Engineer: How does a binder grip a mostly helical surface where acidic side chains lie among hydrophobic ones? That is the problem at this site on a DUF1722 domain-containing protein from Gammaproteobacteria.

The target is: MESLSECYFVEMMRILKIRATRKNHVNVLQHLQGFLKNDIDKEDKAELVETILQYREGLVPLIVPIVLMRHHFRRHPKPFVNNCKYLAPHPSELTLLNTL

The starting nanobody is: QVQLVESGGGLVQAGGSLRLSCAASRRTSSIYVNAWFRQAPGKEREFVAKIFRKSGITTYGDSVKGRFTISRDNAEYLVYLQMDSLKPEDTAVYYCAAKDFRKGIFNFDEYDYWGQGTQVTVSS

The two are predicted to dock like this:
């Protein structure tokens, strides 16, 4: 429930043409990771955490943790996450995510 | 207790190639990241490359992108750094490092195991 509100927050900022900060994205990714806690093993969890940290430190663009997160949710579907557009960006937004 | 040992360092001319290897003193299934760092005299330690064991996702420092390649041999528990198109600026001591998901601290610069380093010198 609360993780969906953070997805909604980022989507609302996008609709209002307010750019979400790097910290906003890290916060959303970390909350989405929480939905996988019981579904993925310790190594998968460690990889997700590290990938989010790489984005935070500017070493990878945002698309990298998004793609990895989307991979795990495809394998472990959560109905309430399926309604979150954050993980399914529009094609034109994919170019923007590669620059973030 | 895991110890990492680098090998393959040496002297090479600019434009040349070297391949560094990193071996663990014992096999462990809980290492999930292998990485290379380097430190030139008088400079701070610089991230070079990392590889995730499970996904195979690799990340490179900006100064080495397109020239260096990190890889793993999972059967032998070996990690490699292929360094091509070497420049004098690549001269440094190169360290391999690893993270263990059982140690539990997930910080970018915090690695659980470090090697002793191997010298790479690139002459012009």
């Amino acid at each position: 429930m609360e993780s969906l509100s953070e997805c909604y927050f980022v989507e609302m900022m996008r609709i209002l043409k307010i750019r979400a900060t790097r910290k906003n994205h890290v916060n959303v990714l970390q909350h989405l990771q929480g939905f996988l806690k019981n579904d993925i093993d310790k190594e998968d969890k460690a990889e997700l955490v590290e990938t989010i940290l790489q984005y935070r430190e500017g070493l990878v663009p945002l698309i990298v943790p998004i793609v990895l997160m989307r991979h795990h949710f495809r394998r472990h579907p959560k109905p309430f996450v399926n309604n979150c557009k954050y993980l399914a960006p529009h094609p034109s937004e994919l170019t923007l995510l590669n620059t973030l | 207790q895991v110890q990492l040992v680098e090998s393959g360092g040496g002297l090479v001319q600019a434009g040349g190639s070297l391949r560094l290897s990193c071996a663990a003193s014992r096999r462990t299934s809980s290492i999930y990241v292998n990485a290379w760092f380097r430190q030139a005299p008088g400079k701070e330690r610089e991230f070079v490359a990392k590889i995730f064991r499970k996904s195979g996702i690799t990340t490179y420092g900006d100064s080495v992108k397109g020239r260096f390649t990190i890889s793993r041999d999972n059967a032998e528990y070996l990690v490699y750094l292929q360094m091509d198109s070497l420049k004098p600026e690549d001269t440094a001591v190169y360290y391999c490092a690893a993270k263990d998901f059982r140690k539990g601290i997930f910080n970018f610069d915090e690695y659980d195991y470090w090697g002793q380093g191997t010298q790479v010198t690139v002459s012009s």

Analyst: Covering a carboxylate costs it water, so burial has to be weighed against polar partnership. All structures and binding effects here are computed, not measured, and may be mistaken.

Engineer: Does F52E/S55H/F101N leave binding intact?

Analyst: No, it is predicted to impair binding severely. In the starting binder's CDR2, Phe52 lies against target Glu47, Glu50 and Gln54, and Ser55 hydrogen-bonds to Glu47. In CDR3, Phe101 covers target Lys42 and Glu43. The variant has no reliable placement. A glutamate among those acids is plausibly repelled, but the substitutions cannot be judged separately.

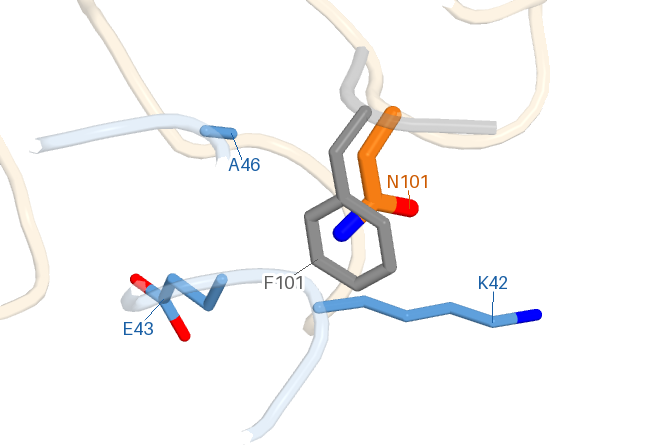
F101N is overlaid on the starting pose, with the old side chain gray, the new one orange, and target Lys42, Glu43 and Ala46 blue. Throughout, dashed lines are the polar contacts of just the one model drawn; the discussion ignores those that don't recur across predictions.

Engineer: My colleague thinks Y32F/F101P/F108L binds more poorly than the starting design. Is that true?

Analyst: No, it is predicted to bind more strongly and becomes the baseline. In CDR3, Phe108 touches target Glu57 and Leu59, whereas Leu108 lies along helical Glu50, Leu53, Gln54 and Glu57. Phe32 in CDR1 keeps tyrosine's contacts with target Glu43, Ala46 and Glu47 and adds Glu50, while binder Pro101 retains only Glu43. Leucine may fit the helix better, though any of these substitutions could contribute.

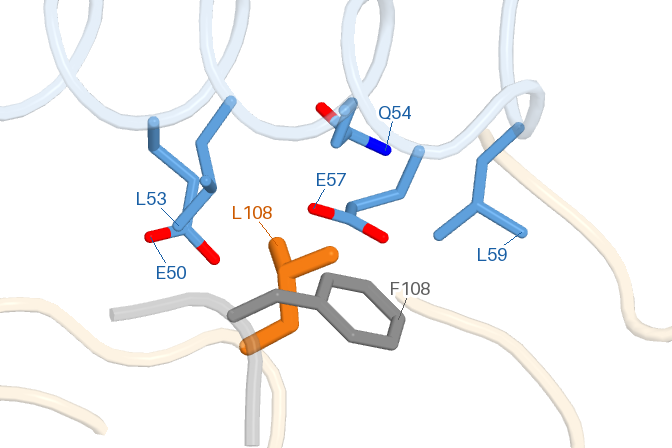
F108L is shown with target Glu50, Leu53, Gln54, Glu57 and Leu59.

Engineer: Does S29D/L108F impair binding?

Analyst: Yes, predicted binding is greatly impaired, and the binder sits differently. Its residue 108 trades the helix packing for a glancing contact with target Glu47, while CDR1 residue 29 goes from grazing target Glu43 to grazing Leu59. The starting design accommodates Phe108, so the added negative charge may share the blame.

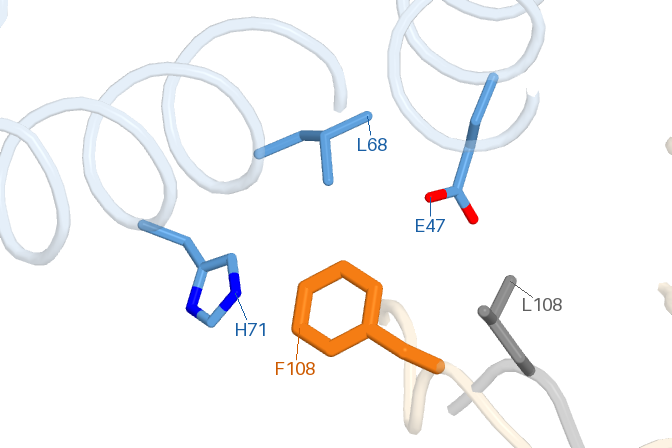
L108F appears near target Glu47, Leu68 and His71, with the old binder overlaid on the new pose.

Engineer: Should I31L/R53L/T59K be considered a gain-of-binding variant?

Analyst: No, it is predicted to lose binding. In the baseline, binder Ile31 brushes target Glu43, Arg53 forms a salt bridge with that glutamate, and Thr59 hydrogen-bonds to target Gln54. In the variant's altered pose, Lys59 takes over Glu43, and the backbones of Leu31 and Leu53 bond to target Gln54 and Glu50, respectively. Relocating a positive charge may encourage this rearrangement.

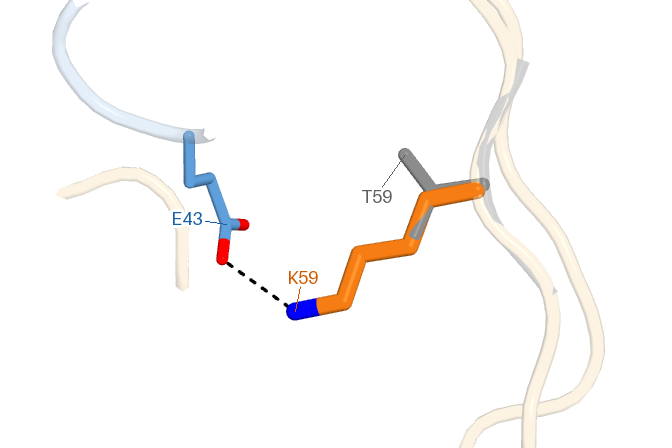
T59K appears beside target Glu43, with the old binder overlaid on the new pose.

Engineer: Which direction does affinity move with P101E?

Analyst: Sharply downward, in the prediction. Binder Pro101 rests against target Glu43, and with glutamate there, no dependable pose emerges. Repulsion between the carboxylates is a likely reason. Lost proline rigidity seems a weaker explanation, since the starting design docks with phenylalanine here.

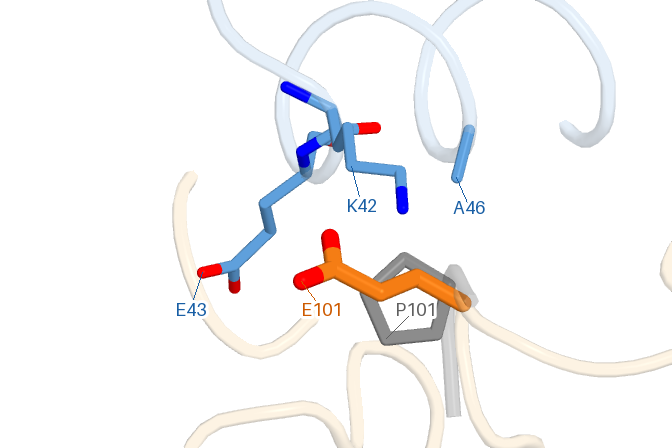
P101E is shown with target Lys42, Glu43 and Ala46.

Engineer: With F52A, does the binder become less sticky toward the target?

Analyst: Yes, it is expected to be far less sticky. The binder's Phe52 ring spans target Glu47, Glu50, Thr51 and Gln54, and the alanine variant cannot be placed with confidence. Even polar side chains offer carbon surfaces for packing, and a lone methyl group probably covers too little of them.

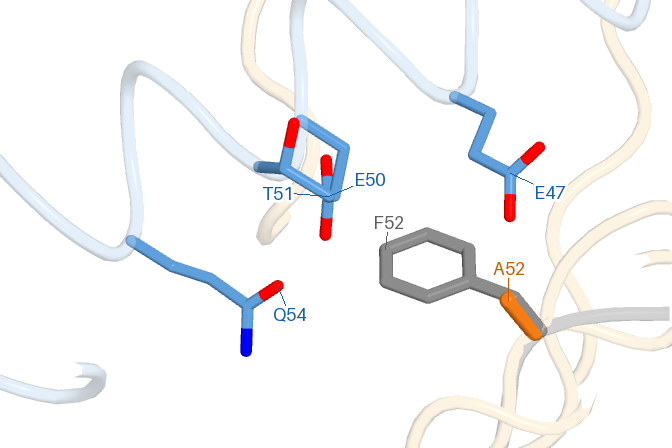
F52A is overlaid on the baseline pose beside target Glu47, Glu50, Thr51 and Gln54.

Engineer: Does binding survive F32D/L108Y intact?

Analyst: No, computed binding is much weaker. Binder Phe32 normally covers target Glu43, Ala46, Glu47 and Glu50, with Leu108 farther along the same helix. The variant finds no convincing arrangement. Aspartate would face a cluster of like charges, and tyrosine may be awkwardly large; either or both could matter.

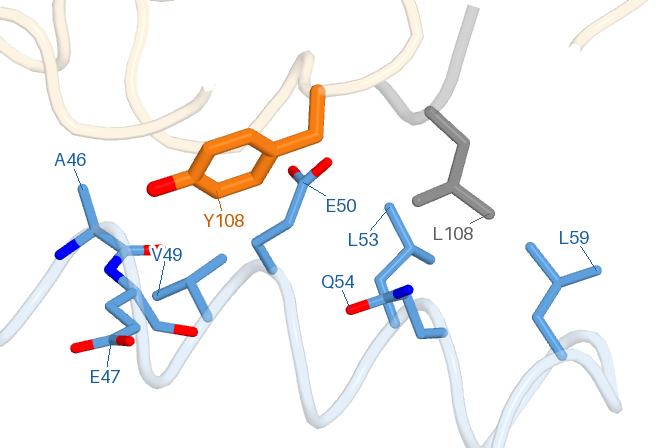
L108Y is overlaid on the baseline pose near target residues including Glu50, Leu53 and Gln54.

Engineer: My colleague expects R53Y/S55D to bind more poorly than the baseline. Do you agree?

Analyst: Yes, the prediction agrees, by a wide margin. Binder Arg53 pairs with target Glu43, while Ser55 hydrogen-bonds to target Glu47 through backbone and side chain. No trustworthy pose remains for the variant. Removing a cation and placing an anion beside Glu47 probably makes CDR2 a poor electrostatic match.

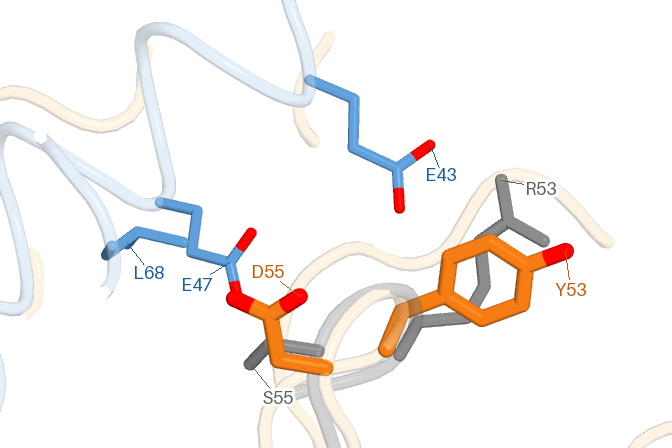
R53Y/S55D is overlaid on the baseline pose with target Glu43, Glu47 and Leu68.

Engineer: Does K54G/T59I impair binding to the target?

Analyst: Yes, modelled binding weakens, and the pose changes. Binder Lys54 forms salt bridges with target Asp41 and Asp44, whereas Gly54 makes a backbone hydrogen bond to Glu50. Binder residue 59 leaves its hydrogen bond with target Gln54 to lie against Lys42 and Glu43. The lost polar interactions may help set the binder's orientation.

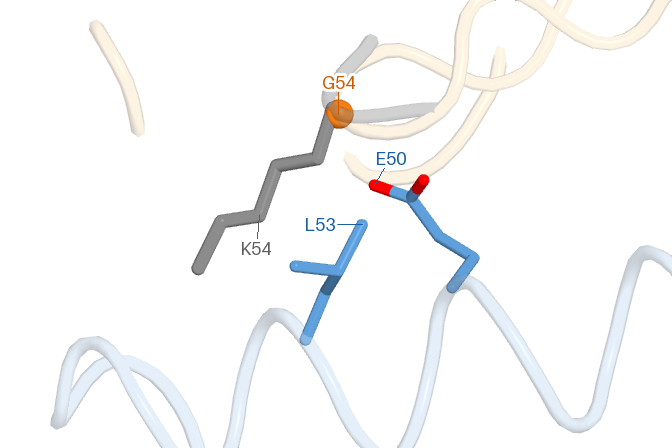
K54G appears near target Glu50 and Leu53, with the old binder overlaid on the new pose.

Engineer: Does F52L/K54R count as a gain-of-binding variant?

Analyst: Yes, it gains predicted binding and becomes the baseline. Binder Arg54 keeps lysine's bridges to target Asp41 and Asp44, adding another to Glu43 and a backbone hydrogen bond to Glu47. Leu52 retains only Glu47 of the ring's partners. Elsewhere in the binder, the Arg53 backbone also bonds to Glu47, and Val33 replaces Phe32 against target Glu50. Arginine's broad guanidinium group may suit the clustered acids, though its effect is not separated from leucine's.

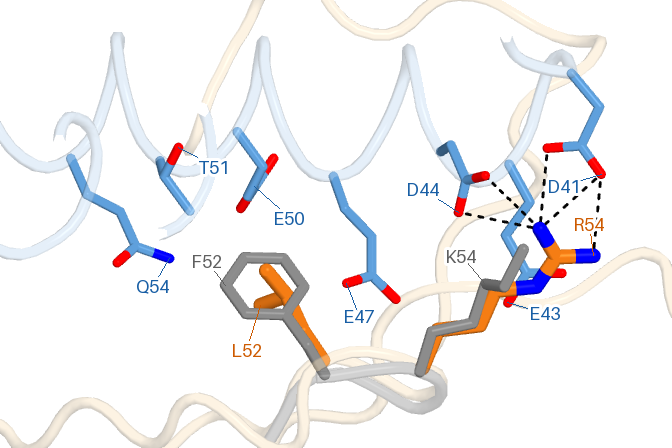
F52L/K54R is shown with target residues including Asp41, Glu43, Asp44 and Glu47.

Engineer: Which way does affinity go with R54A?

Analyst: Predicted affinity falls steeply. Alanine cannot reproduce the salt bridges from binder Arg54 to target Asp41, Glu43 and Asp44, and the variant's placement becomes uncertain. Since this substitution stands alone, it suggests that the long cationic side chain is an anchor.

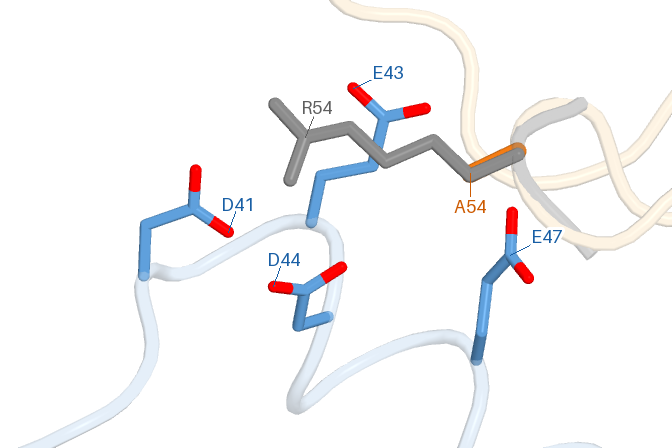
R54A is overlaid on the baseline pose beside target Asp41, Glu43, Asp44 and Glu47.

Engineer: Does V33K/P101Y make the binder less sticky?

Analyst: No, it is predicted to be about equally sticky, so the baseline stays. Binder Lys33 keeps valine's packing against target Glu50 and adds a salt bridge, but binder Lys99 loses its own bridge to that glutamate. One pairing may simply replace another. Tyr101 reaches target Lys42 and Glu43, where proline now touches only Lys42, yet this and other added packing bring no clear benefit.

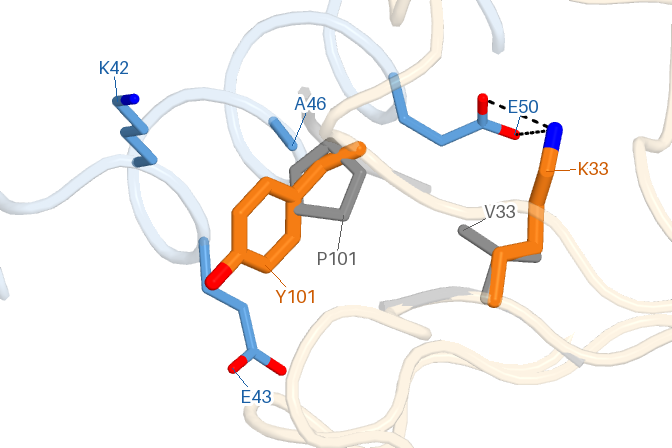
V33K/P101Y is shown with target Lys42, Glu43, Ala46 and Glu50.

Engineer: Does L52Y/I57G/T59V leave binding intact?

Analyst: No, it badly impairs predicted binding. In the baseline, binder Leu52 meets target Glu47, Ile57 meets target Val64, and Thr59 hydrogen-bonds to target Gln54 while touching Leu59 and Val60. The variant has no well-defined pose. Glycine removes a hydrophobic side chain, valine removes a hydroxyl, and tyrosine adds bulk, so several causes are possible.

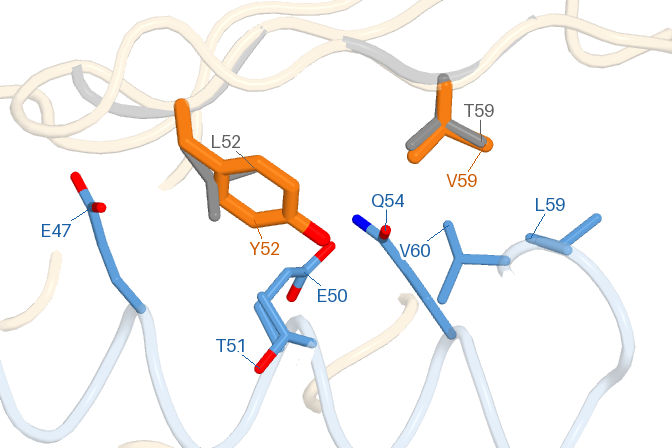
L52Y/T59V is overlaid on the baseline pose near target Glu47, Gln54, Leu59 and Val60.

Engineer: Is S55I/T59Y/R102M a poorer binder than the baseline, as my colleague suspects?

Analyst: Yes, it is computed to be far poorer. The binder's small Ser55 and Thr59 hydrogen-bond to target Glu47 and Gln54, respectively, and Arg102 in CDR3 leans on target Lys42. With all of them replaced, no credible complex emerges. Larger residues may disrupt those close hydrogen bonds, and methionine also removes a positive charge.

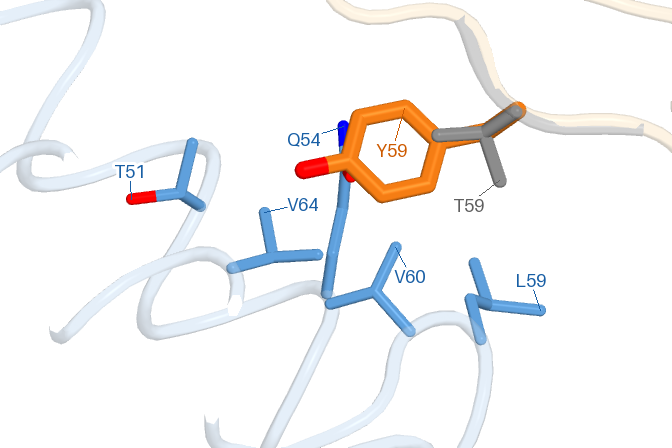
T59Y is overlaid on the baseline pose beside target Thr51, Gln54, Leu59, Val60 and Val64.

Engineer: Is binding impaired by R54I/L108P?

Analyst: Yes, heavily, according to the prediction. The binder shifts, and its residue 54 leaves the acidic cluster to lie against target Glu50, Leu53 and Leu59, with a backbone bond to Glu50. Pro108 makes no lasting contact, whereas leucine meets target Leu53, Gln54 and Glu57. Given R54A, losing arginine might be enough, so proline's share is unclear.

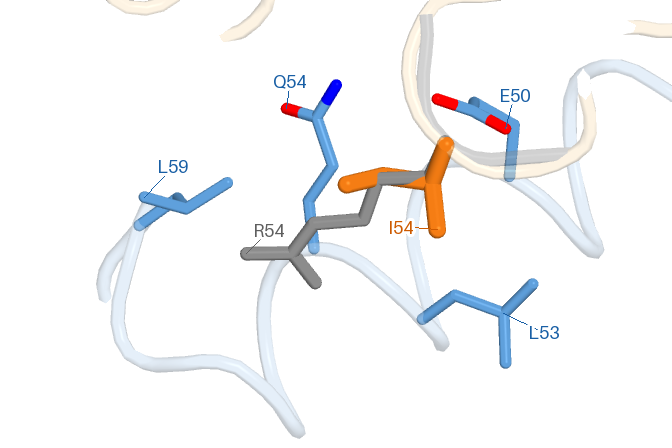
R54I appears near target Glu50, Leu53, Gln54 and Leu59, with the old binder overlaid on the new pose.

Engineer: Should we call F32I/P101T a gain-of-binding variant?

Analyst: No, it loses predicted binding. Binder Ile32 keeps phenylalanine's contacts with target Glu43, Ala46 and Glu47. Thr101 touches target Lys42 as proline does, and adds packing and a hydrogen bond with Glu43. However, binder Arg53 loses its bridge to Glu43, and Arg54 shifts some packing from target Asp44 to Glu47. The lost bridge may outweigh the gains, but the contacts do not settle it.

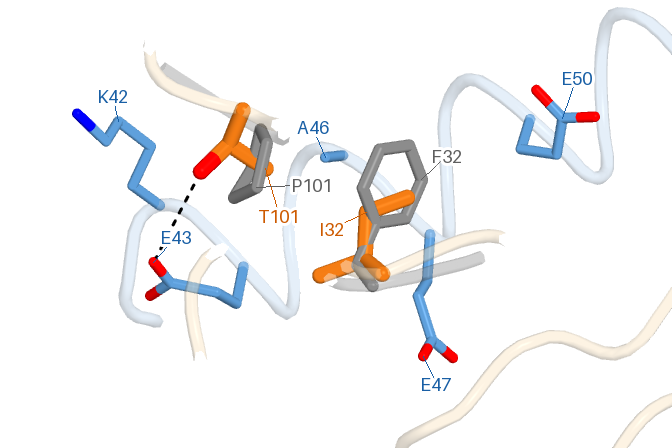
F32I/P101T is shown with target Lys42, Glu43, Ala46, Glu47 and Glu50.

Engineer: In which direction does T59S move affinity?

Analyst: Upward, in the prediction, and the substitution is kept. Binder Ser59 preserves the hydrogen bond to target Gln54 and the contact with Leu59, but gives up Val60. The binder's framework Phe47 now reaches target Leu59, and its Phe32 regains Glu50. Dropping threonine's methyl while keeping the hydroxyl may let the surfaces settle closer.

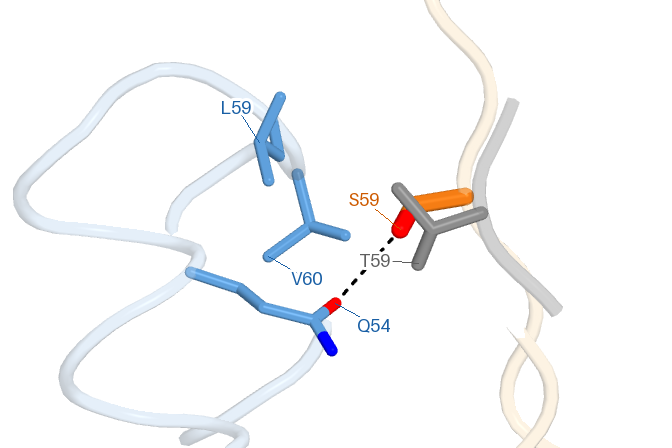
T59S is shown with target Gln54, Leu59 and Val60.

Engineer: Which design comes out best overall?

Analyst: The one carrying Y32F/F52L/K54R/T59S/F101P/F108L. It is predicted to bind far better than the start, with moderate confidence in its interface.

Its sequence is: QVQLVESGGGLVQAGGSLRLSCAASRRTSSIFVNAWFRQAPGKEREFVAKILRRSGITSYGDSVKGRFTISRDNAEYLVYLQMDSLKPEDTAVYYCAAKDPRKGIFNLDEYDYWGQGTQVTVSS

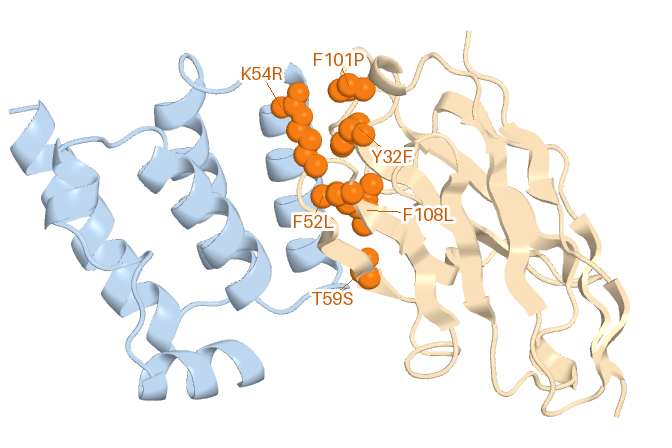
The final complex has the target in pale blue and the binder in pale orange, with side chains that differ from the start as orange spheres.

Engineer: What does this target want from a binder?

Analyst: The predictions favor positive charge facing its acids. Binder Arg54 against target Asp41, Glu43 and Asp44 is the clearest case, supported by binder Arg53 at Glu43 and binder Lys50 and Lys99 at Glu50. They also favor small hydroxyl residues at binder positions 55 and 59, bonding to target Glu47 and Gln54, with serine preferred to threonine at 59.

Along the helix, the favored binder supplies hydrophobic packing through Phe32, Leu52 and Leu108, although each of those choices arrives with other substitutions. Position 101 appears more tolerant, accommodating proline or an aromatic ring.

The predictions argue most directly against trimming binder positions 52 or 54 to alanine and against glutamate at 101. Every variant that adds an acidic residue fares far worse, and combinations that remove the small hydroxyl residues also lose ground.